A phenylalanine on a loop of the target, contacted by two binder helices, is the most distinctive residue of this site. The target is the [ribosomal protein bS18]-alanine N-acetyltransferase from Bacillota, and the binder is an 83-residue helical minibinder with an extended C-terminal tail. All structures and binding effects described here are computed predictions, not laboratory measurements.

Target sequence: MNVTEMKESDLDIVVELEKQCFKQPWNKEQCLYELQENPFSTGYLLKEDDHIVGYAFLWITFEIAQLARIGIDSACRKKGYGTYLMDALCKHAREAQSEFLSLEVRESNQAALKLYEKLGLIPVNVSKNYYPDGENAVVMSMAL

Starting binder: MKKEEIREKLRKQFKEFSKTSSASDFKSLSDLIEVIKSMDPEELEEFLAKYGKDITPEFEELLRYIYRIFNKFGKNAEAQIKI

Each candidate is made from, and compared with, the best design so far, called the reference. Substituted residues belong to the binder, and their contact partners to the target.

## Candidate 1

Proline replaces Ile81, a tail residue lying against target Ile70, Gly82, Leu115 and Tyr116. Predicted binding is essentially unchanged. The proline meets Asn109 instead, suggesting that this hydrophobic patch need not be filled from position 81.

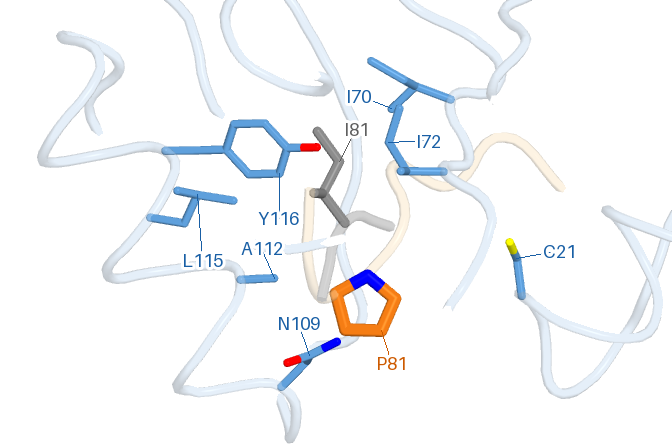
Proline in place of Ile81 near target Ile70, Asn109 and Tyr116, with the old side chain gray, the new one orange and target residues blue. The close-ups each come from a single predicted structure, whose polar contacts are dashed; some don't hold up in repeat predictions, and the text doesn't count them.

## Candidate 2

Glutamate is placed at Lys72, which rests on target Tyr33. The modelled interface deteriorates. Glutamate finds no stable partner, perhaps because its shorter, anionic side chain suits an aromatic face less well than lysine does.

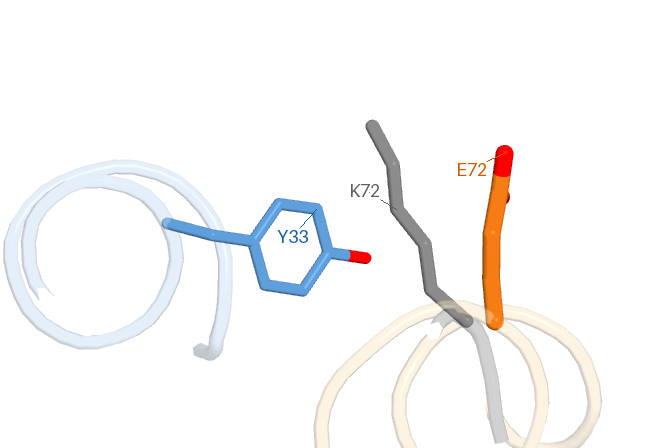
Glutamate in place of Lys72, beside target Tyr33.

## Candidate 3

Glutamine replaces Arg68, which grazes target Tyr33, and leucine replaces Ala79, which contacts Leu67, Leu103 and Tyr116 and forms backbone hydrogen bonds with Glu104 and Tyr116. The predicted effect is negative. Glutamine remains peripheral, while leucine reaches Arg69 and Ile70 but loses both hydrogen bonds. Its bulk may displace the tail, although the two substitutions are not separated.

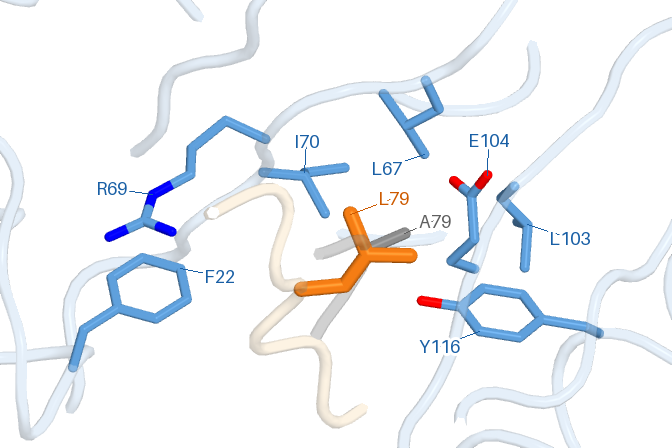
Leucine in place of Ala79, among target Leu67, Leu103, Glu104 and Tyr116.

## Candidate 4

This candidate has lysine in place of Leu10, which touches target Phe40 and Phe62. Predicted binding is sharply reduced. Lysine keeps only Phe62, and a charge is probably costly between these nonpolar rings.

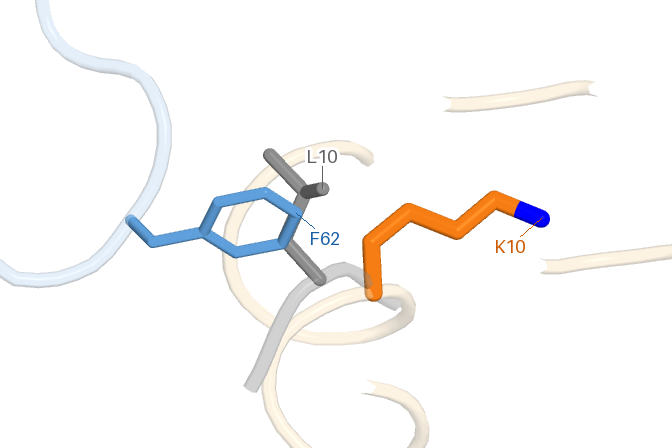
Lysine in place of Leu10 near target Phe62, with the old binder overlaid on the new pose.

## Candidate 5

Glutamate replaces Lys82, whose positive charge sits close to target Arg77. The modelled interface is about as good as before. Glutamate touches Arg77 without forming a salt bridge, so the apparent repulsion seems to matter little.

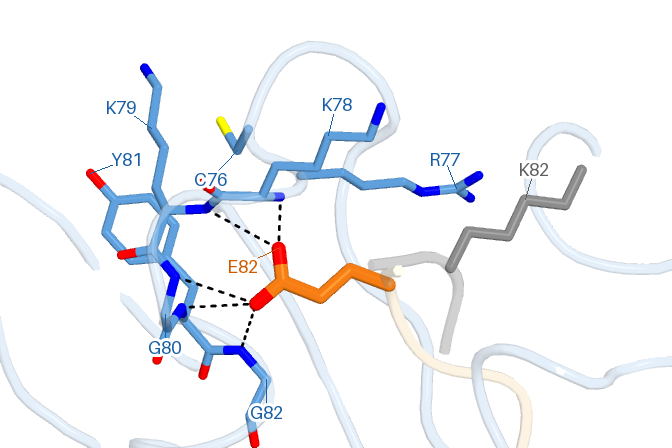
Glutamate in place of Lys82, near target Arg77 and Lys78.

## Candidate 6

Tyrosine stands in place of Phe70, which nestles against target Phe40, Trp59 and Thr61. The change is computed to be unfavorable. Both aromatic contacts persist and a hydrogen bond to Thr61 appears, but it may not repay the cost of desolvating the hydroxyl.

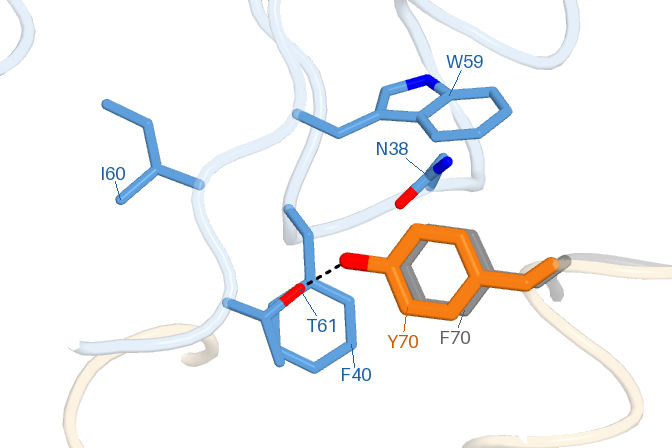
Tyrosine in place of Phe70, with target Phe40, Trp59 and Thr61.

## Candidate 7

Arginine replaces Ile69, which lies against target Asn38 and Pro39. The modelled interface deteriorates markedly. Arginine leaves both for Tyr33 and a salt bridge with Glu37, and this ion pair apparently cannot replace the close nonpolar fit.

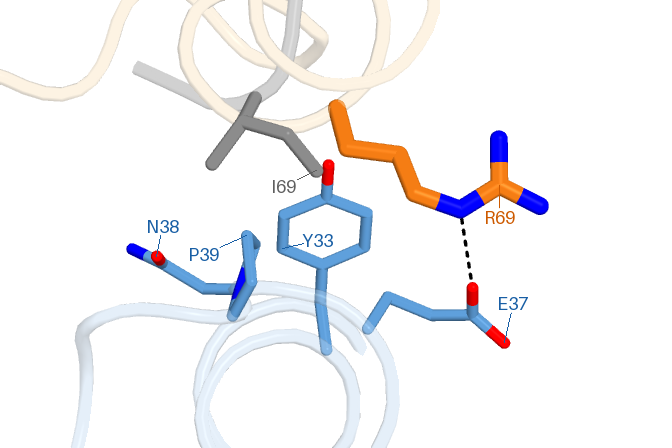
Arginine in place of Ile69, with target Tyr33, Glu37, Asn38 and Pro39.

## Candidate 8

Histidine replaces Ile81, on the target's Ile70/Leu115/Tyr116 patch, and serine replaces Lys82, beside Arg77. Predicted binding is improved, and this candidate becomes the reference. Histidine hydrogen-bonds to Asn109 and contacts Ala111 and Ala112, serine makes a backbone hydrogen bond with Arg77, and binder Ile83 reaches target Ile70. The tail plausibly gains polar anchors while still covering the patch, but neither substitution can be credited alone.

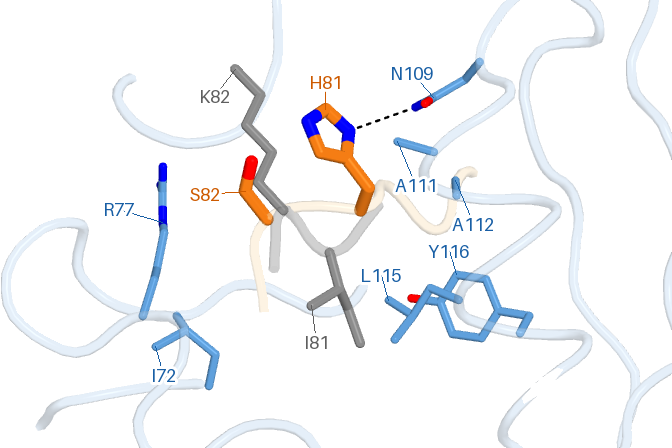
Histidine in place of Ile81 and serine in place of Lys82, with target Arg77, Asn109, Ala111 and Ala112.

## Candidate 9

Tyrosine is introduced at Ala79, which touches target Leu103 and Tyr116 and pairs its backbone with Glu104. The predicted effect is negative. The binder shifts, the ring settles by Trp59, Gln66, Ala68, Glu104 and Tyr130, and the backbone pairing disappears. As with leucine, the side chain seems too large for alanine's place.

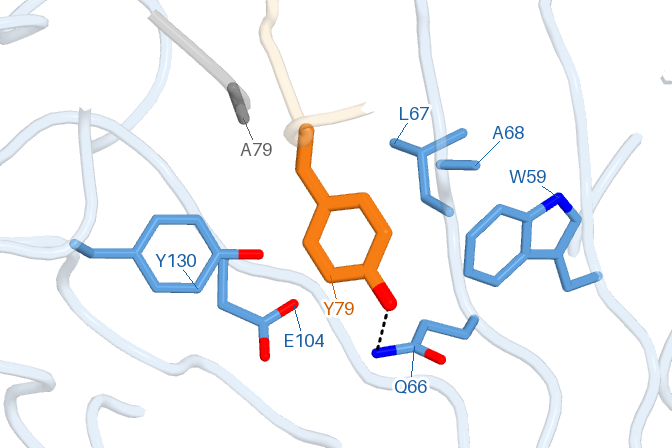
Tyrosine in place of Ala79 near target Trp59, Glu104 and Tyr130, with the old binder overlaid on the new pose.

## Candidate 10

Glycine replaces Ala77, which contacts target Trp59 and Ala68 and hydrogen-bonds through its backbone to Tyr130 and Tyr131. Predicted binding is reduced. Glycine loses these contacts and only brushes Trp26 and Arg69. The missing methyl and added flexibility likely loosen the tail.

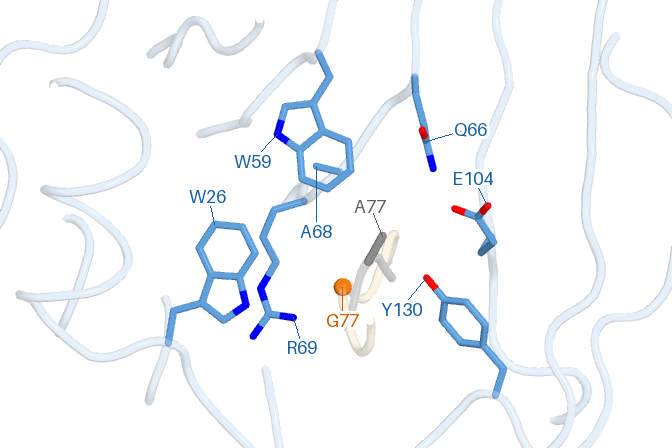
Glycine in place of Ala77, among target Trp26, Trp59, Ala68 and Tyr130.

## Candidate 11

Lysine takes the place of Arg11, which leans on target Phe62. The predicted effect is neutral. The contact survives, suggesting that either long, cationic side chain serves.

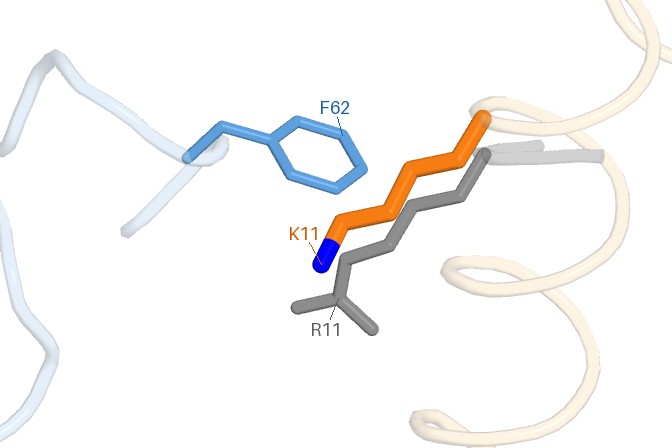
Lysine in place of Arg11, beside target Phe62.

## Candidate 12

Leucine replaces Arg7, which touches target Phe62 and hydrogen-bonds to the Ile60 backbone. The modelled interface neither improves nor deteriorates appreciably. Leucine contacts Phe40 and Phe62, and binder Lys3 takes over the bond to Ile60, so arginine appears dispensable.

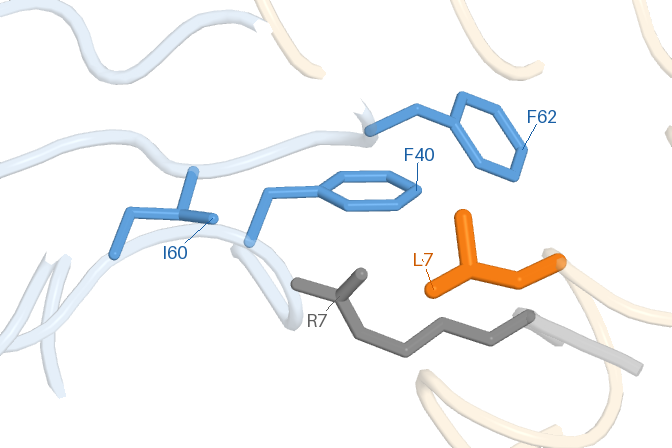
Leucine in place of Arg7, with target Phe40, Ile60 and Phe62.

## Candidate 13

Phenylalanine replaces Ser30, which hydrogen-bonds to target Thr61 and Glu63 and touches Ile64, and isoleucine replaces Glu34, which also touches Ile64. The pair is computed to be unfavorable. Phenylalanine retains only Ile64, which isoleucine hardly reaches. Added bulk may hold the helix off this loop, though either substitution could be responsible.

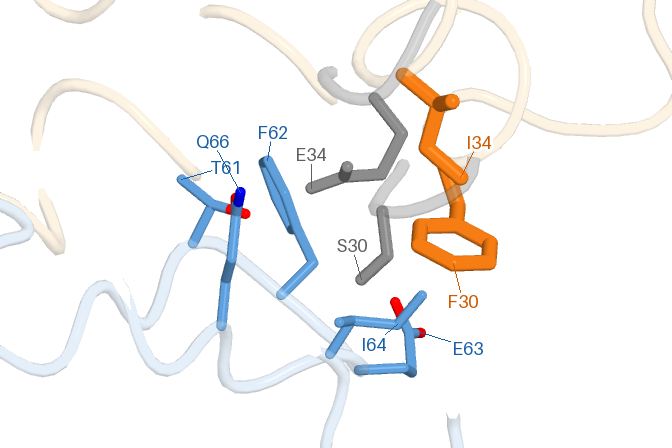
Phenylalanine in place of Ser30 and isoleucine in place of Glu34, with target Thr61, Glu63 and Ile64.

## Candidate 14

Glutamate replaces Leu29, a neighbor of target Phe62, and tyrosine again replaces Phe70, beside Phe40, Trp59 and Thr61. Predicted binding is about the same. Glutamate has no lasting contact, and tyrosine again bonds to Thr61. The contacts do not explain why the earlier penalty is absent, so any cost of the hydroxyl seems to depend on context.

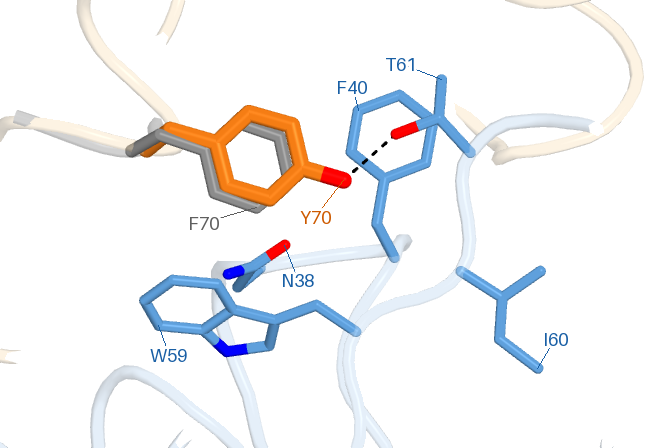
Tyrosine in place of Phe70, with target Asn38, Phe40, Trp59 and Thr61.

## Candidate 15

Aspartate stands in place of Phe73, whose ring lies across target Glu29, Gln30 and Tyr33. The predicted effect is strongly negative. Only a backbone hydrogen bond with Gln30 is made, and binder Asn76 loses its hold on target Trp26. Aspartate probably covers too little surface and may be repelled by Glu29.

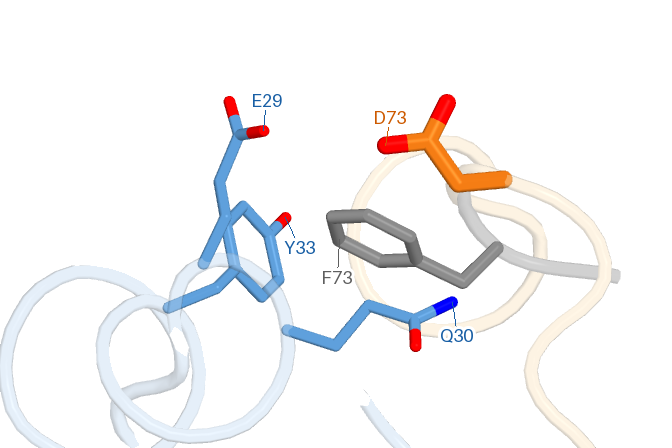
Aspartate in place of Phe73, with target Glu29, Gln30 and Tyr33.

## Candidate 16

Glycine replaces Ser30, the hydrogen-bond partner of target Thr61 and Glu63. The modelled interface improves, making this the new reference. Glycine bonds to Glu63 through its backbone, and binder Ser28 now touches that residue too. Removing the side chain may let the helix sit closer, consistent with the decline when phenylalanine was among the substitutions.

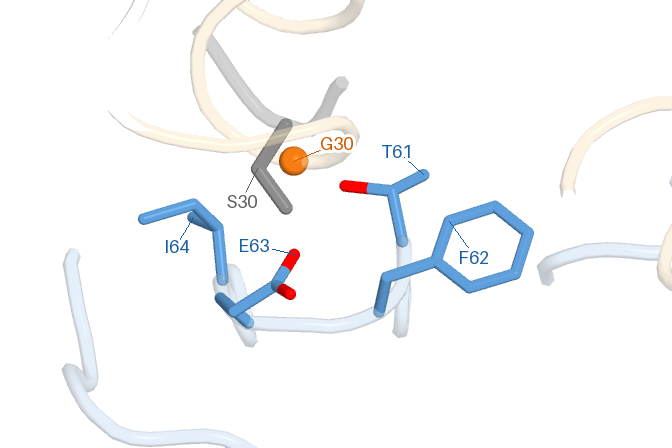
Glycine in place of Ser30, by target Thr61, Phe62, Glu63 and Ile64.

## Candidate 17

Isoleucine replaces Arg7, which contacts target Ile60 and Phe62, and serine replaces Asn76, which rests on Trp26 and makes backbone hydrogen bonds with Trp26, Arg69 and Tyr130. Predicted binding is effectively unchanged. Isoleucine keeps Phe62, while serine bonds to Trp26, Gln30 and Arg69, which may offset the lost bonds.

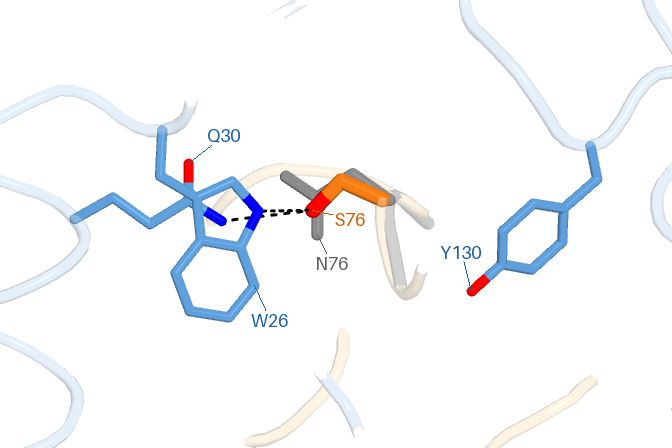
Serine in place of Asn76, with target Trp26, Gln30 and Tyr130.

## Final design and site preferences

Candidate 16 is the best overall, carrying glycine in place of Ser30, histidine in place of Ile81 and serine in place of Lys82. Its interface is modelled with confidence, and its predicted binding is greatly improved over the start.

Final binder: MKKEEIREKLRKQFKEFSKTSSASDFKSLGDLIEVIKSMDPEELEEFLAKYGKDITPEFEELLRYIYRIFNKFGKNAEAQHSI

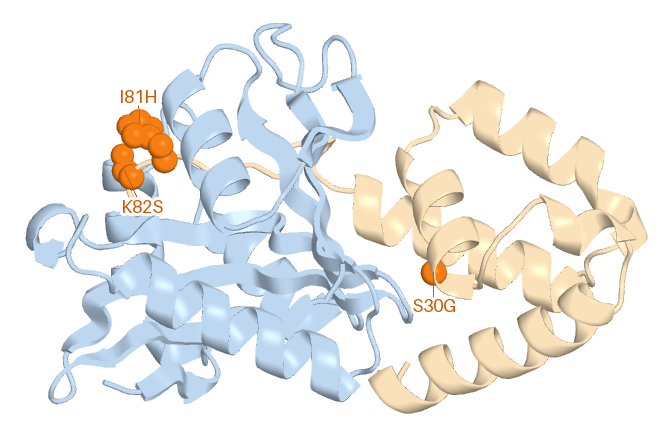
The final complex, with the target pale blue, the binder pale orange and side chains that differ from the start as orange spheres.

The predictions favor nonpolar side chains at three binder positions: Leu10 against target Phe40 and Phe62, Ile69 against Asn38 and Pro39, and Phe73 over Tyr33. Charged replacements there bring the largest predicted losses, even with a new salt bridge. Lysine is preferred to glutamate at binder position 72, and phenylalanine is the safer choice at 70.

Where the binder backbone approaches the target, the predictions favor small residues: glycine at 30 and alanine at 77 and 79. Bulk at 79, and probably at 30, is best avoided, as is glycine at 77. Histidine at 81 and serine at 82 are favored as a pair, with binder Ile83 covering the hydrophobic patch around target Ile70. Binder positions 7 and 11 tolerate the alternatives tried, each of which keeps contact with target Phe62.